# Fitting a minibinder to the aromatic loops of a cupin

The surface this binder covered was mostly loop, with a short stretch of strand along one side. It was rich in aromatic side chains, mixed with methionine and polar groups available for hydrogen bonding. It belonged to a cupin type-1 domain-containing protein from Dikarya.

Target sequence: MSPLAPNPLSTLRVTKKQIPSYRNFPNTALHHHPLMIYHSAYPSSLTAEQVEKHLSLVGVVKPAWRFPMYRQHHYHSNTHELLVVVSGAGTLCFGGPKDEENKGRIEIDVGKGDVMLVPSGVAHAMIDDKGGFSMVGSYPVGAKNWDMCTGQDGEKTDAWETVKGVKWFEKDPIYGDDGPATNTSEDNGQ

The starting minibinder, 88 residues long: MEPLFKSPEEKKNFVSGMSEEEIREIVRKEYPELFDENGRVNLSALKEKILEDLRLSLLVSKGLGKFVGSIMGDEELFEKKISEFFGN

Folding the sequences together gives this model.
């Protein structure tokens, strides 16, 4: 089977978003690394195995699991997370639950080939599984075992300090030496 | 937001050394709907509930010694590991 390659960087559309903190969810407020969506970074002919092999070849993140997404809002304090949609489609939420006070909350439809780079602290949940939704989840090489935070009052002191301390990417998980993760300006579009 | 742990003591126990038997007892007590009259776990119901309930997912993962999501995409492995853990 031929190795999977991502679509050329020159054609890639990227959405970058800063998300303010909401209650006990720090989102991007502590480090200002944006949530990034690489739209159709992989061709839709991908398989989960091919994605895992390609991510391992680039060597910036290590694939860990295949799973849709929990419907409860959660974040990881001690690591960033790379998600690749490998099956189906879904609606994901970033930034926490729906609330008039959560104006930075975003919902996005994602499908096979889309990539989400989720910084430590960013709350996320699956709103809707549009059919067979599944992702490959990966973490930076050398990252600690990821934790699970749900925005409880007792988490804030320790988890928020941990979020501030997680180092950012020196290389892009998809494109290697130069890519969206190495250029973090908000709303840069391209 | 539903808390992942019922008390600070439970959280400390979960982090430091909750046994497989303690986990089984908690899951059976709090999620009785997942088990039949003979005490056997309904695998399909468990898989569905894990997506809806982070506490259950964390408890099962602790009992398995690995994130349950790492095996849920492999039906044969999931069935084997869960059946071994709950004694089906």
């Amino acid at each position: 089977m031929s190795p999977l390659a991502p679509n050329p960087l020159s054609t890639l559309r990227v959405t970058k978003k800063q998300i303010p903190s909401y209650r006990n969810f720090p989102n991007t407020a502590l480090h200002h690394h944006p949530l990034m969506i690489y739209h159709s970074a992989y061709p839709s002919s991908l398989t989960a195995e091919q994605v895992e092999k390609h991510l391992s070849l680039v060597g910036v993140v290590k694939p860990a699991w295949r799973f849709p997404m929990y419907r409860q809002h959660h974040y990881h304090s001690n690591t960033h997370e790379l998600l690749v949609v490998v099956s189906g489609a879904g609606t994901l939420c970033f930034g926490g639950p729906k609330d008039e006070e959560n104006k930075g909350r975003i919902e996005i439809d994602v499908g096979k080939g889309d990539v989400m780079l989720v910084p430590s602290g960013v709350a996320h949940a699956m709103i809707d599984d549009k059919g067979g939704f599944s992702m490959v989840g990966s973490y930076p090489v050398g990252a600690k075992n990821w934790d699970m935070c749900t925005g409880q009052d007792g988490e804030k002191t320790d988890a928020w300090e941990t979020v501030k301390g997680v180092k950012w990417f020196e290389k892009d998980p998809i494109y290697g030496d130069d890519g969206p993760a190495t250029n973090t300006s908000e709303d840069n579009g391209q | 937001m539903e808390p992942l742990f019922k008390s600070p003591e439970e959280k400390k126990n979960f982090v430091s050394g909750m046994s497989e038997e303690e986990i089984r007892e908690i899951v059976r007590k709090e999620y009785p709907e997942l088990f039949d009259e003979n005490g056997r776990v309904n695998l399909s119901a468990l898989k569905e509930k894990i997506l809806e309930d982070l506490r259950l997912s964390l408890l099962v993962s602790k009992g398995l010694g690995k994130f349950v999501g790492s095996i849920m995409g492999d039906e044969e492995l999931f069935e084997k590991k869960i059946s071994e853990f709950f004694g089906n």

All structures and binding effects here were model predictions, and experiments might show something different.

On the target, a strand carrying A64, W65, R66 and F67 led into a loop running from P68 to H74, while another loop supplied W146, M148 and T150. The binder met this surface with its third and fourth helices, a later loop and its N-terminus. Each design was made from, and compared with, the best one so far, called the reference. At first that was the starting sequence.

## 1. P3Y + S70I

Predicted affinity was about the same with P3Y + S70I. Near the binder's N-terminus, tyrosine rested against target Q152, which proline had only grazed. At binder position 70, isoleucine remained as marginal to target A64 and W65 as serine had been. Neither substitution was kept.

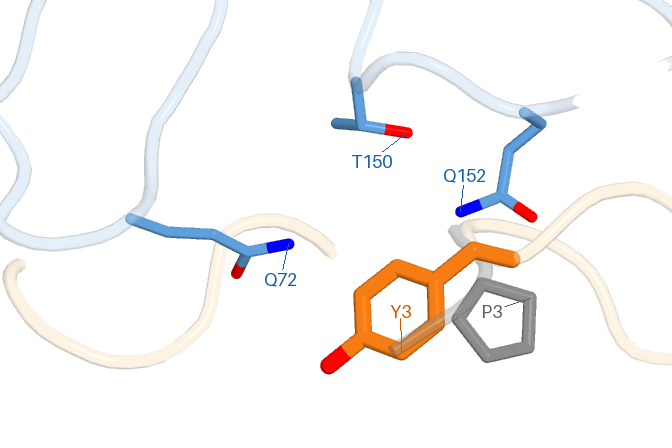
P3Y is shown with the old side chain in gray, the new one in orange, and target Q72, T150 and Q152 in blue. Dashes in these pictures mark polar contacts in a single prediction; only those that persist from model to model count as bonds in the text.

## 2. M1E

M1E left computed binding essentially unchanged. The binder's first residue gave up a hydrophobic contact with target F25, and the glutamate only skimmed target T150 and Q152. The F25 contact therefore seemed to contribute little. The reference stayed as it was.

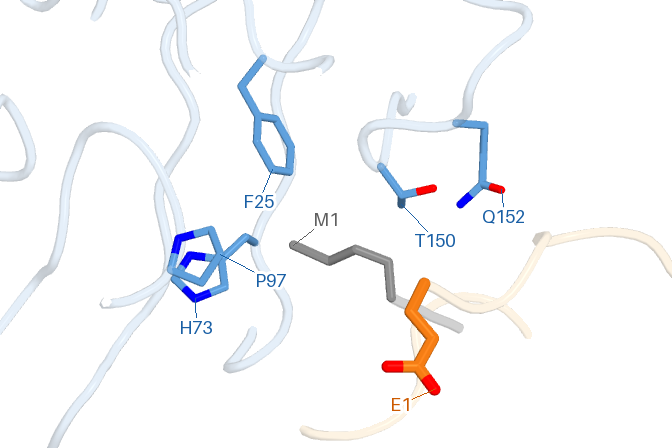
M1E is shown with target F25, H73, P97, T150 and Q152.

## 3. L54E + G69A

L54E + G69A brought a large predicted loss and was dropped. L54, in the binder's fourth helix, had nestled among target Y70, Q72, H74 and M148, with a backbone hydrogen bond to Q72. Binder G69 had lightly brushed the target's strand.

The altered binder could not be placed reliably, so its contacts were unknown. Burying a charge in the leucine's place would plausibly be costly, but this design could not separate the two substitutions.

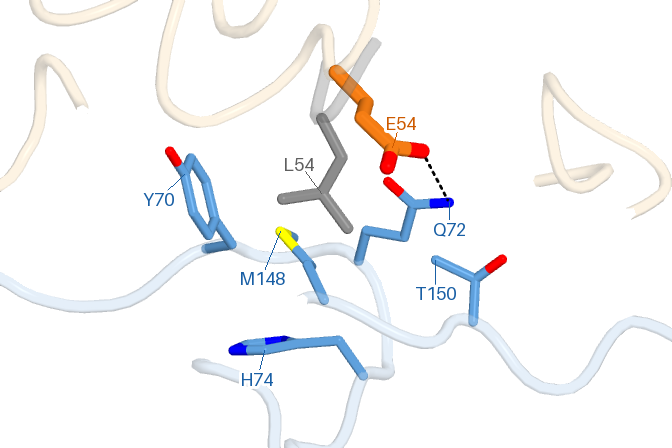
L54E is shown among target Y70, Q72, H74, M148 and T150.

## 4. L4F

Computed binding went down with L4F, so leucine stayed. From the binder's N-terminal loop, L4 had lain against target M148 and T150, whereas phenylalanine made only a glancing contact with Q152. Binder E52 also lost its salt bridge to target R71, and binder F67 lost contact with target Y70. The larger ring may have fitted poorly and shifted the binder.

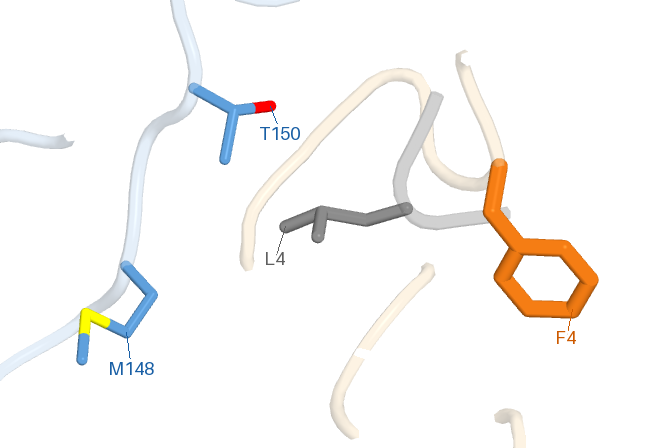
L4F is shown beside target M148 and T150.

## 5. E52D + L58F

E52D + L58F was roughly level with the reference by the score and was not adopted. In the third helix, aspartate preserved the salt bridge to target R71 but lacked the longer glutamate's packing against it. In the fourth, phenylalanine met target M148 as leucine had. Contacts from binder L4 to target T150 and from binder F67 to target Y70 disappeared without an evident net cost.

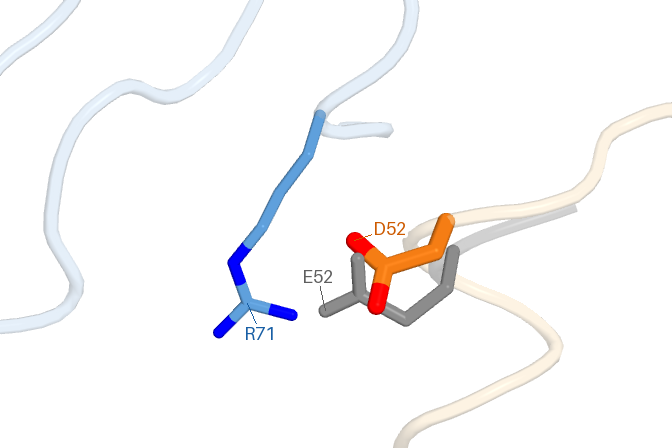
E52D is shown next to target R71.

## 6. V15E + G69Q

Predicted affinity was much higher with V15E + G69Q, and this design became the reference. Position 15, in the binder's first helix, had no lasting contact with the target before or after. At loop position 69, where glycine had hardly reached the target, glutamine lay against target W65, F67 and Y70 and hydrogen-bonded to Y70.

Nearby, binder F67 left target W65 and F67 and picked up N145, while binder I50 lost contact with target F67. Glutamine was the likelier source of the gain, since its methylenes can cover aromatic rings while its amide forms hydrogen bonds. Still, a contribution from V15E could not be excluded.

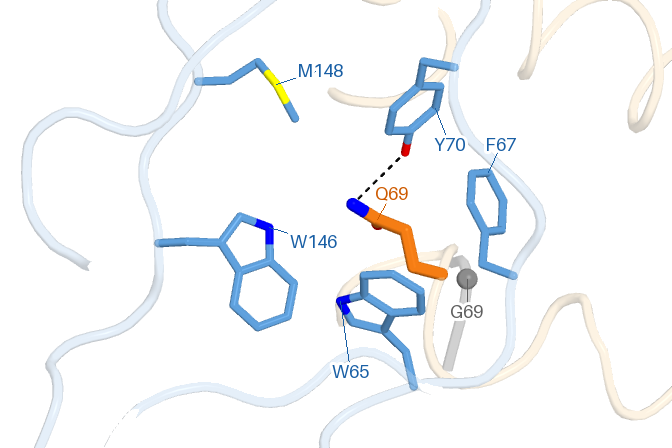
G69Q is shown with target W65, F67, Y70, W146 and M148.

## 7. L54F

L54F was far inferior by the score and was discarded. Phenylalanine retained the leucine's target neighbors and added T150, but the backbone hydrogen bond to target Q72 was gone. Binder L4 also came away from target M148 and T150, and binder M1 moved from target F25 to T150. The ring probably demanded more room than the site offered.

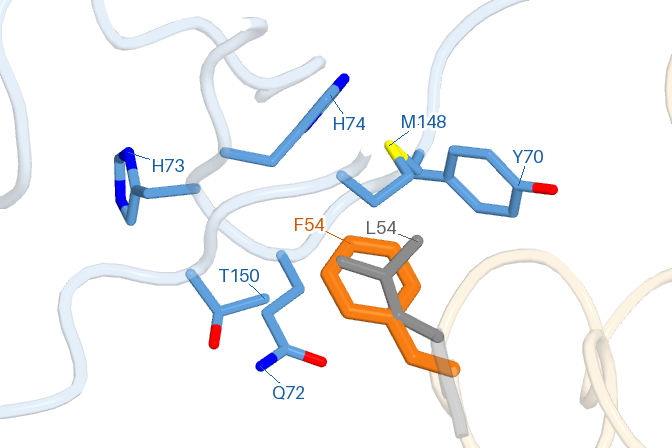
L54F is shown among target Y70, Q72, H73, H74, M148 and T150.

## 8. Q69M

With Q69M, computed binding went down sharply. Methionine covered target W65, F67 and Y70 and even reached W146, but it did not reproduce the hydrogen bond to Y70. Because the two side chains are similar in size, the result suggested that this aromatic patch rewarded a polar tip as well as packing. Glutamine was retained.

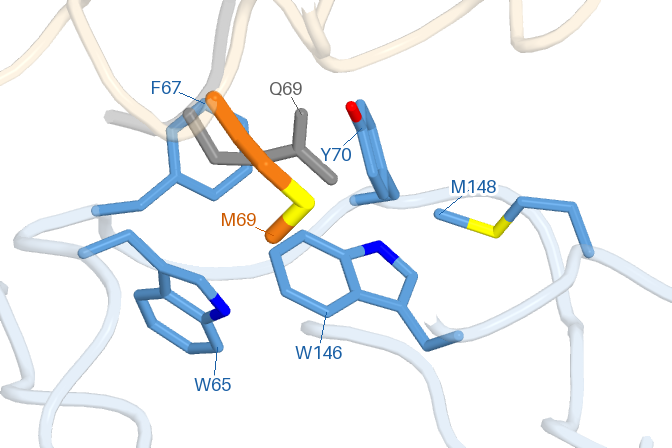
Q69M is shown against target W65, F67, Y70, W146 and M148.

## 9. L51I

L51I produced a predicted loss and was set aside. At this third-helix position, both residues sat against target F67 and P68 and formed a main-chain hydrogen bond with the backbone of R71. The contacts thus did not explain the difference. Isoleucine branches closer to the backbone, which may have suited the helix or the local fit less well.

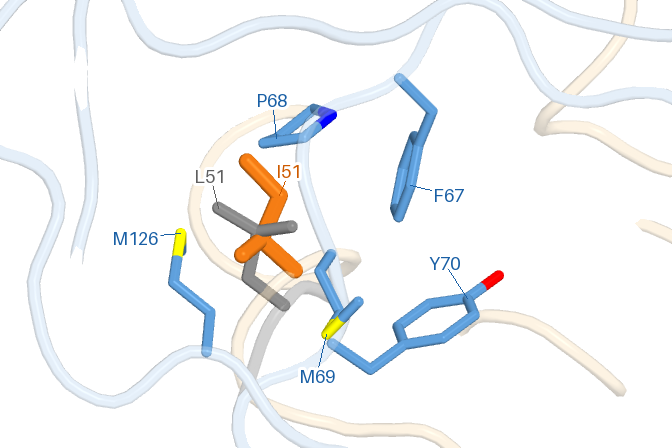
L51I is shown with target F67, P68, M69, Y70 and M126.

## 10. V68L

Predicted affinity was lower for V68L, so valine remained. This binder loop residue had only brushed target Y70, and leucine made no persistent contact at all. Next door, however, binder Q69 lost its hydrogen bond to target Y70. Valine may have mattered by holding the loop in a shape that positioned the glutamine.

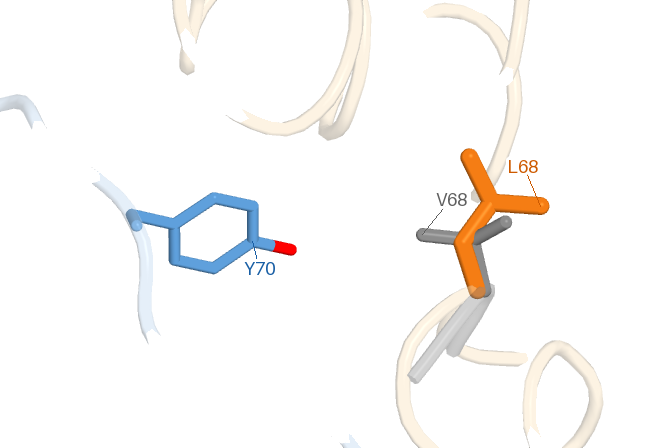
V68L is shown near target Y70.

## 11. D53S

D53S gave a predicted gain and was carried into the new reference. Both aspartate and serine, in the link between the third and fourth helices, made only slight contact with target Q72. The contact changes lay at the binder's N-terminus: M1 moved from target F25 onto Q72, and E2 gained a backbone hydrogen bond to Q72. A smaller, uncharged residue at position 53 may have let that end of the chain approach.

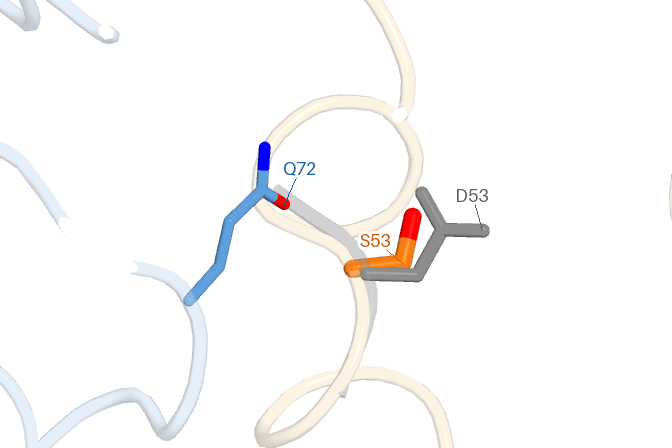
D53S is shown beside target Q72.

## 12. F67I

The binder substitution F67I made no appreciable difference to predicted affinity and was not kept. Phenylalanine in this loop had leaned on target N145 and W146, while isoleucine reached only W146. Neither the aromatic ring nor its contact with N145 appeared essential.

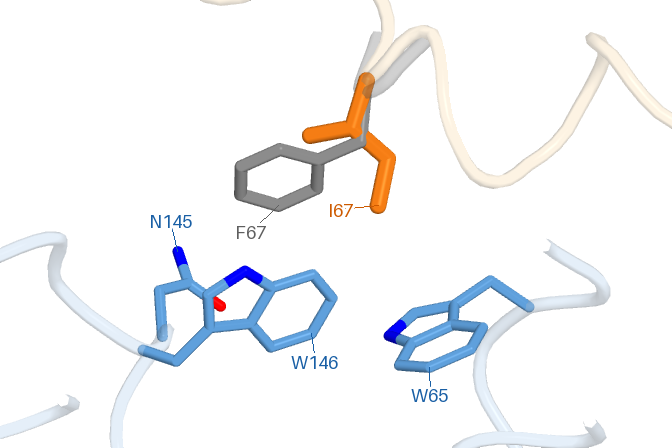
Binder F67I is shown with target W65, N145 and W146.

## 13. L54H

A large predicted loss followed L54H, leaving the reference unchanged. Histidine maintained contact with target Y70, Q72, H74 and M148, added T150 and preserved the backbone hydrogen bond to Q72. Binder E2, though, lost its own bond to Q72.

These changes alone hardly explained so steep a drop. A flat, polar ring probably matched the site less well than leucine in shape and cost more to remove from water.

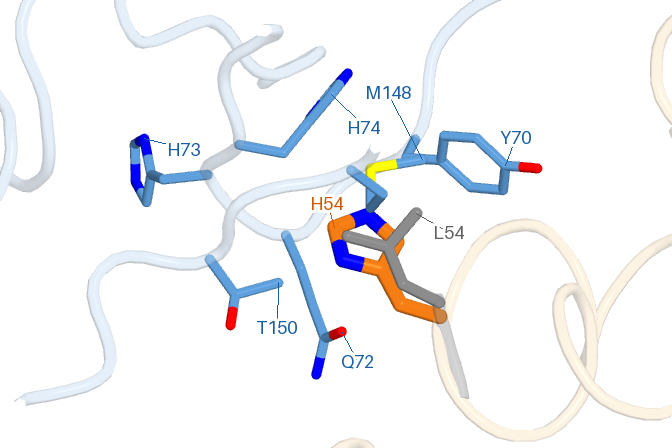
L54H is shown among target Y70, Q72, H73, H74, M148 and T150.

## 14. E52D

On its own, E52D left computed binding about where it was. Aspartate again held the salt bridge to target R71 while giving up the packing. Binder E48 formed another salt bridge to that arginine, and binder L51 settled against it. The arginine seemed to accept several arrangements about equally, and the reference kept E52.

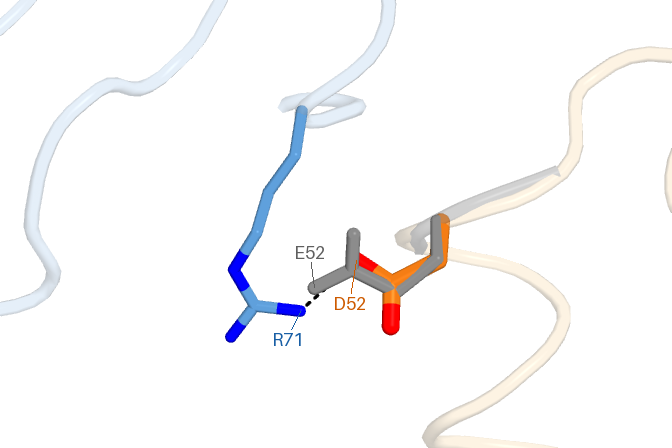
E52D is shown with target R71.

## 15. L54S

Predicted affinity was far lower with L54S, which was rejected. No dependable bound arrangement emerged, so the new contacts could not be read. Serine is small and polar, and presumably could not fill the space that leucine occupied among target Y70, Q72, H74 and M148.

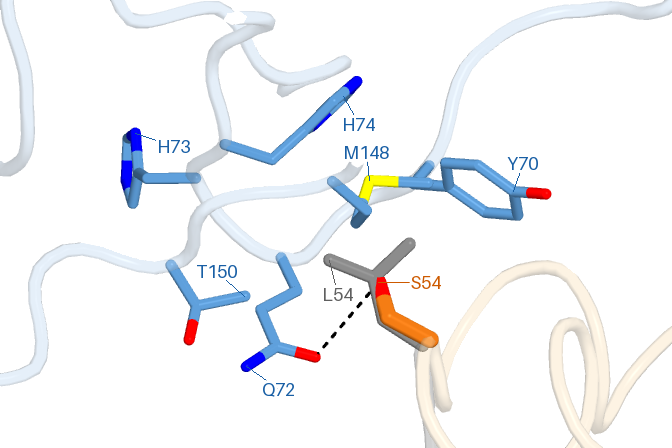
L54S is shown among target Y70, Q72, H73, H74, M148 and T150.

## 16. F67V

By the score, binder F67V was comparable to the reference, which stayed in place. Like isoleucine, valine held on to target W146 and let go of N145. That an even smaller side chain sufficed suggested that hydrophobic bulk here added little.

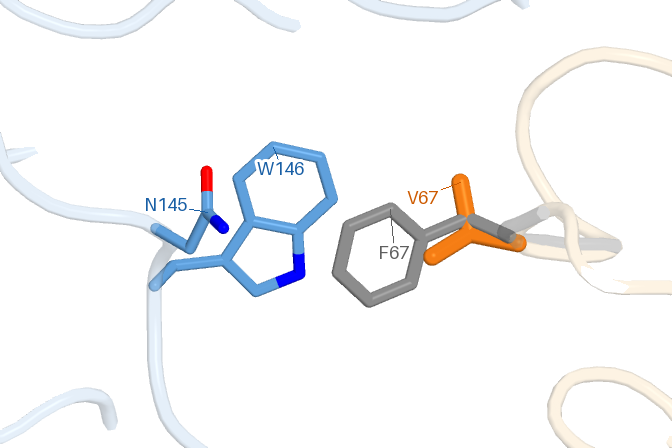
Binder F67V is shown beside target N145 and W146.

## 17. F67N

Computed binding went up with binder F67N, and this design became the reference. Asparagine only grazed target Y70 and W146, in place of phenylalanine's closer contact with N145 and W146. Binder E52 also stopped packing against target R71.

The contacts offered no direct explanation for the gain. Since phenylalanine, isoleucine and valine had performed alike, a small polar residue may have better suited the loop's conformation or its exposure to water.

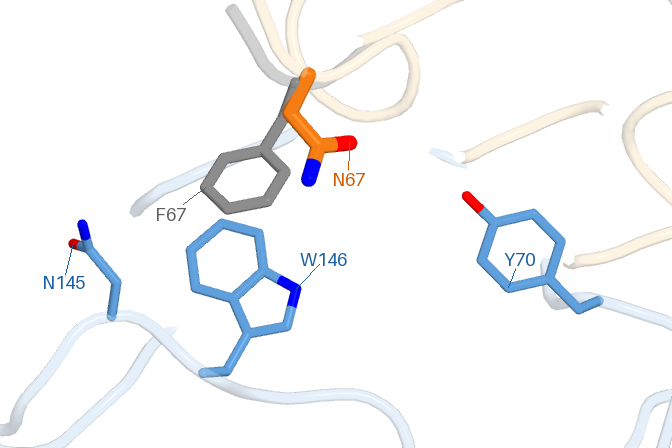
Binder F67N is shown with target Y70, N145 and W146.

## The final design

The best design combined V15E + D53S + F67N + G69Q and was far superior to the start by the score.

Final sequence: MEPLFKSPEEKKNFESGMSEEEIREIVRKEYPELFDENGRVNLSALKEKILESLRLSLLVSKGLGKNVQSIMGDEELFEKKISEFFGN

Its interface was predicted with confidence. Binder L51 and L54 held their original packing and backbone hydrogen bonds, binder S57 hydrogen-bonded to target Y70, and binder M72 rested on target F67. At the N-terminus, M1 and E2 engaged target Q72 while L4 met target T150.

Binder Q69 still lay against target W65, F67 and Y70, although its hydrogen bond now went to W146. Beside it, binder S70 hydrogen-bonded to the backbone of target A64.

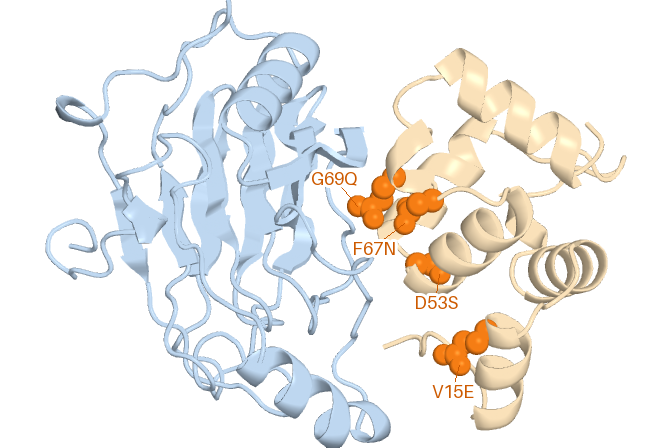
The final complex is shown with the target in pale blue, the binder in pale orange and the side chains that differ from the start as orange spheres.

## What this target wants from a binder

The predictions most strongly favored leucine at binder position 54 and glutamine at 69. The site among target Y70, Q72, H74 and M148 appeared to need a medium-sized aliphatic side chain: phenylalanine, histidine and serine each brought large predicted losses, as did a design containing glutamate. The aromatic patch around target W65, F67 and Y70 seemed to need both packing and a hydrogen-bonding tip, and methionine was a poor replacement.

Around those anchors, the predictions favored keeping leucine at binder positions 4 and 51 and valine at 68, where even conservative substitutions lowered computed binding. They preferred small, neutral polar residues at binder positions 53 and 67, and accepted either acidic residue at 52. They argued against adding bulk merely to touch more of the target, since substitutions at both 54 and 69 reached additional residues while predicted affinity fell steeply.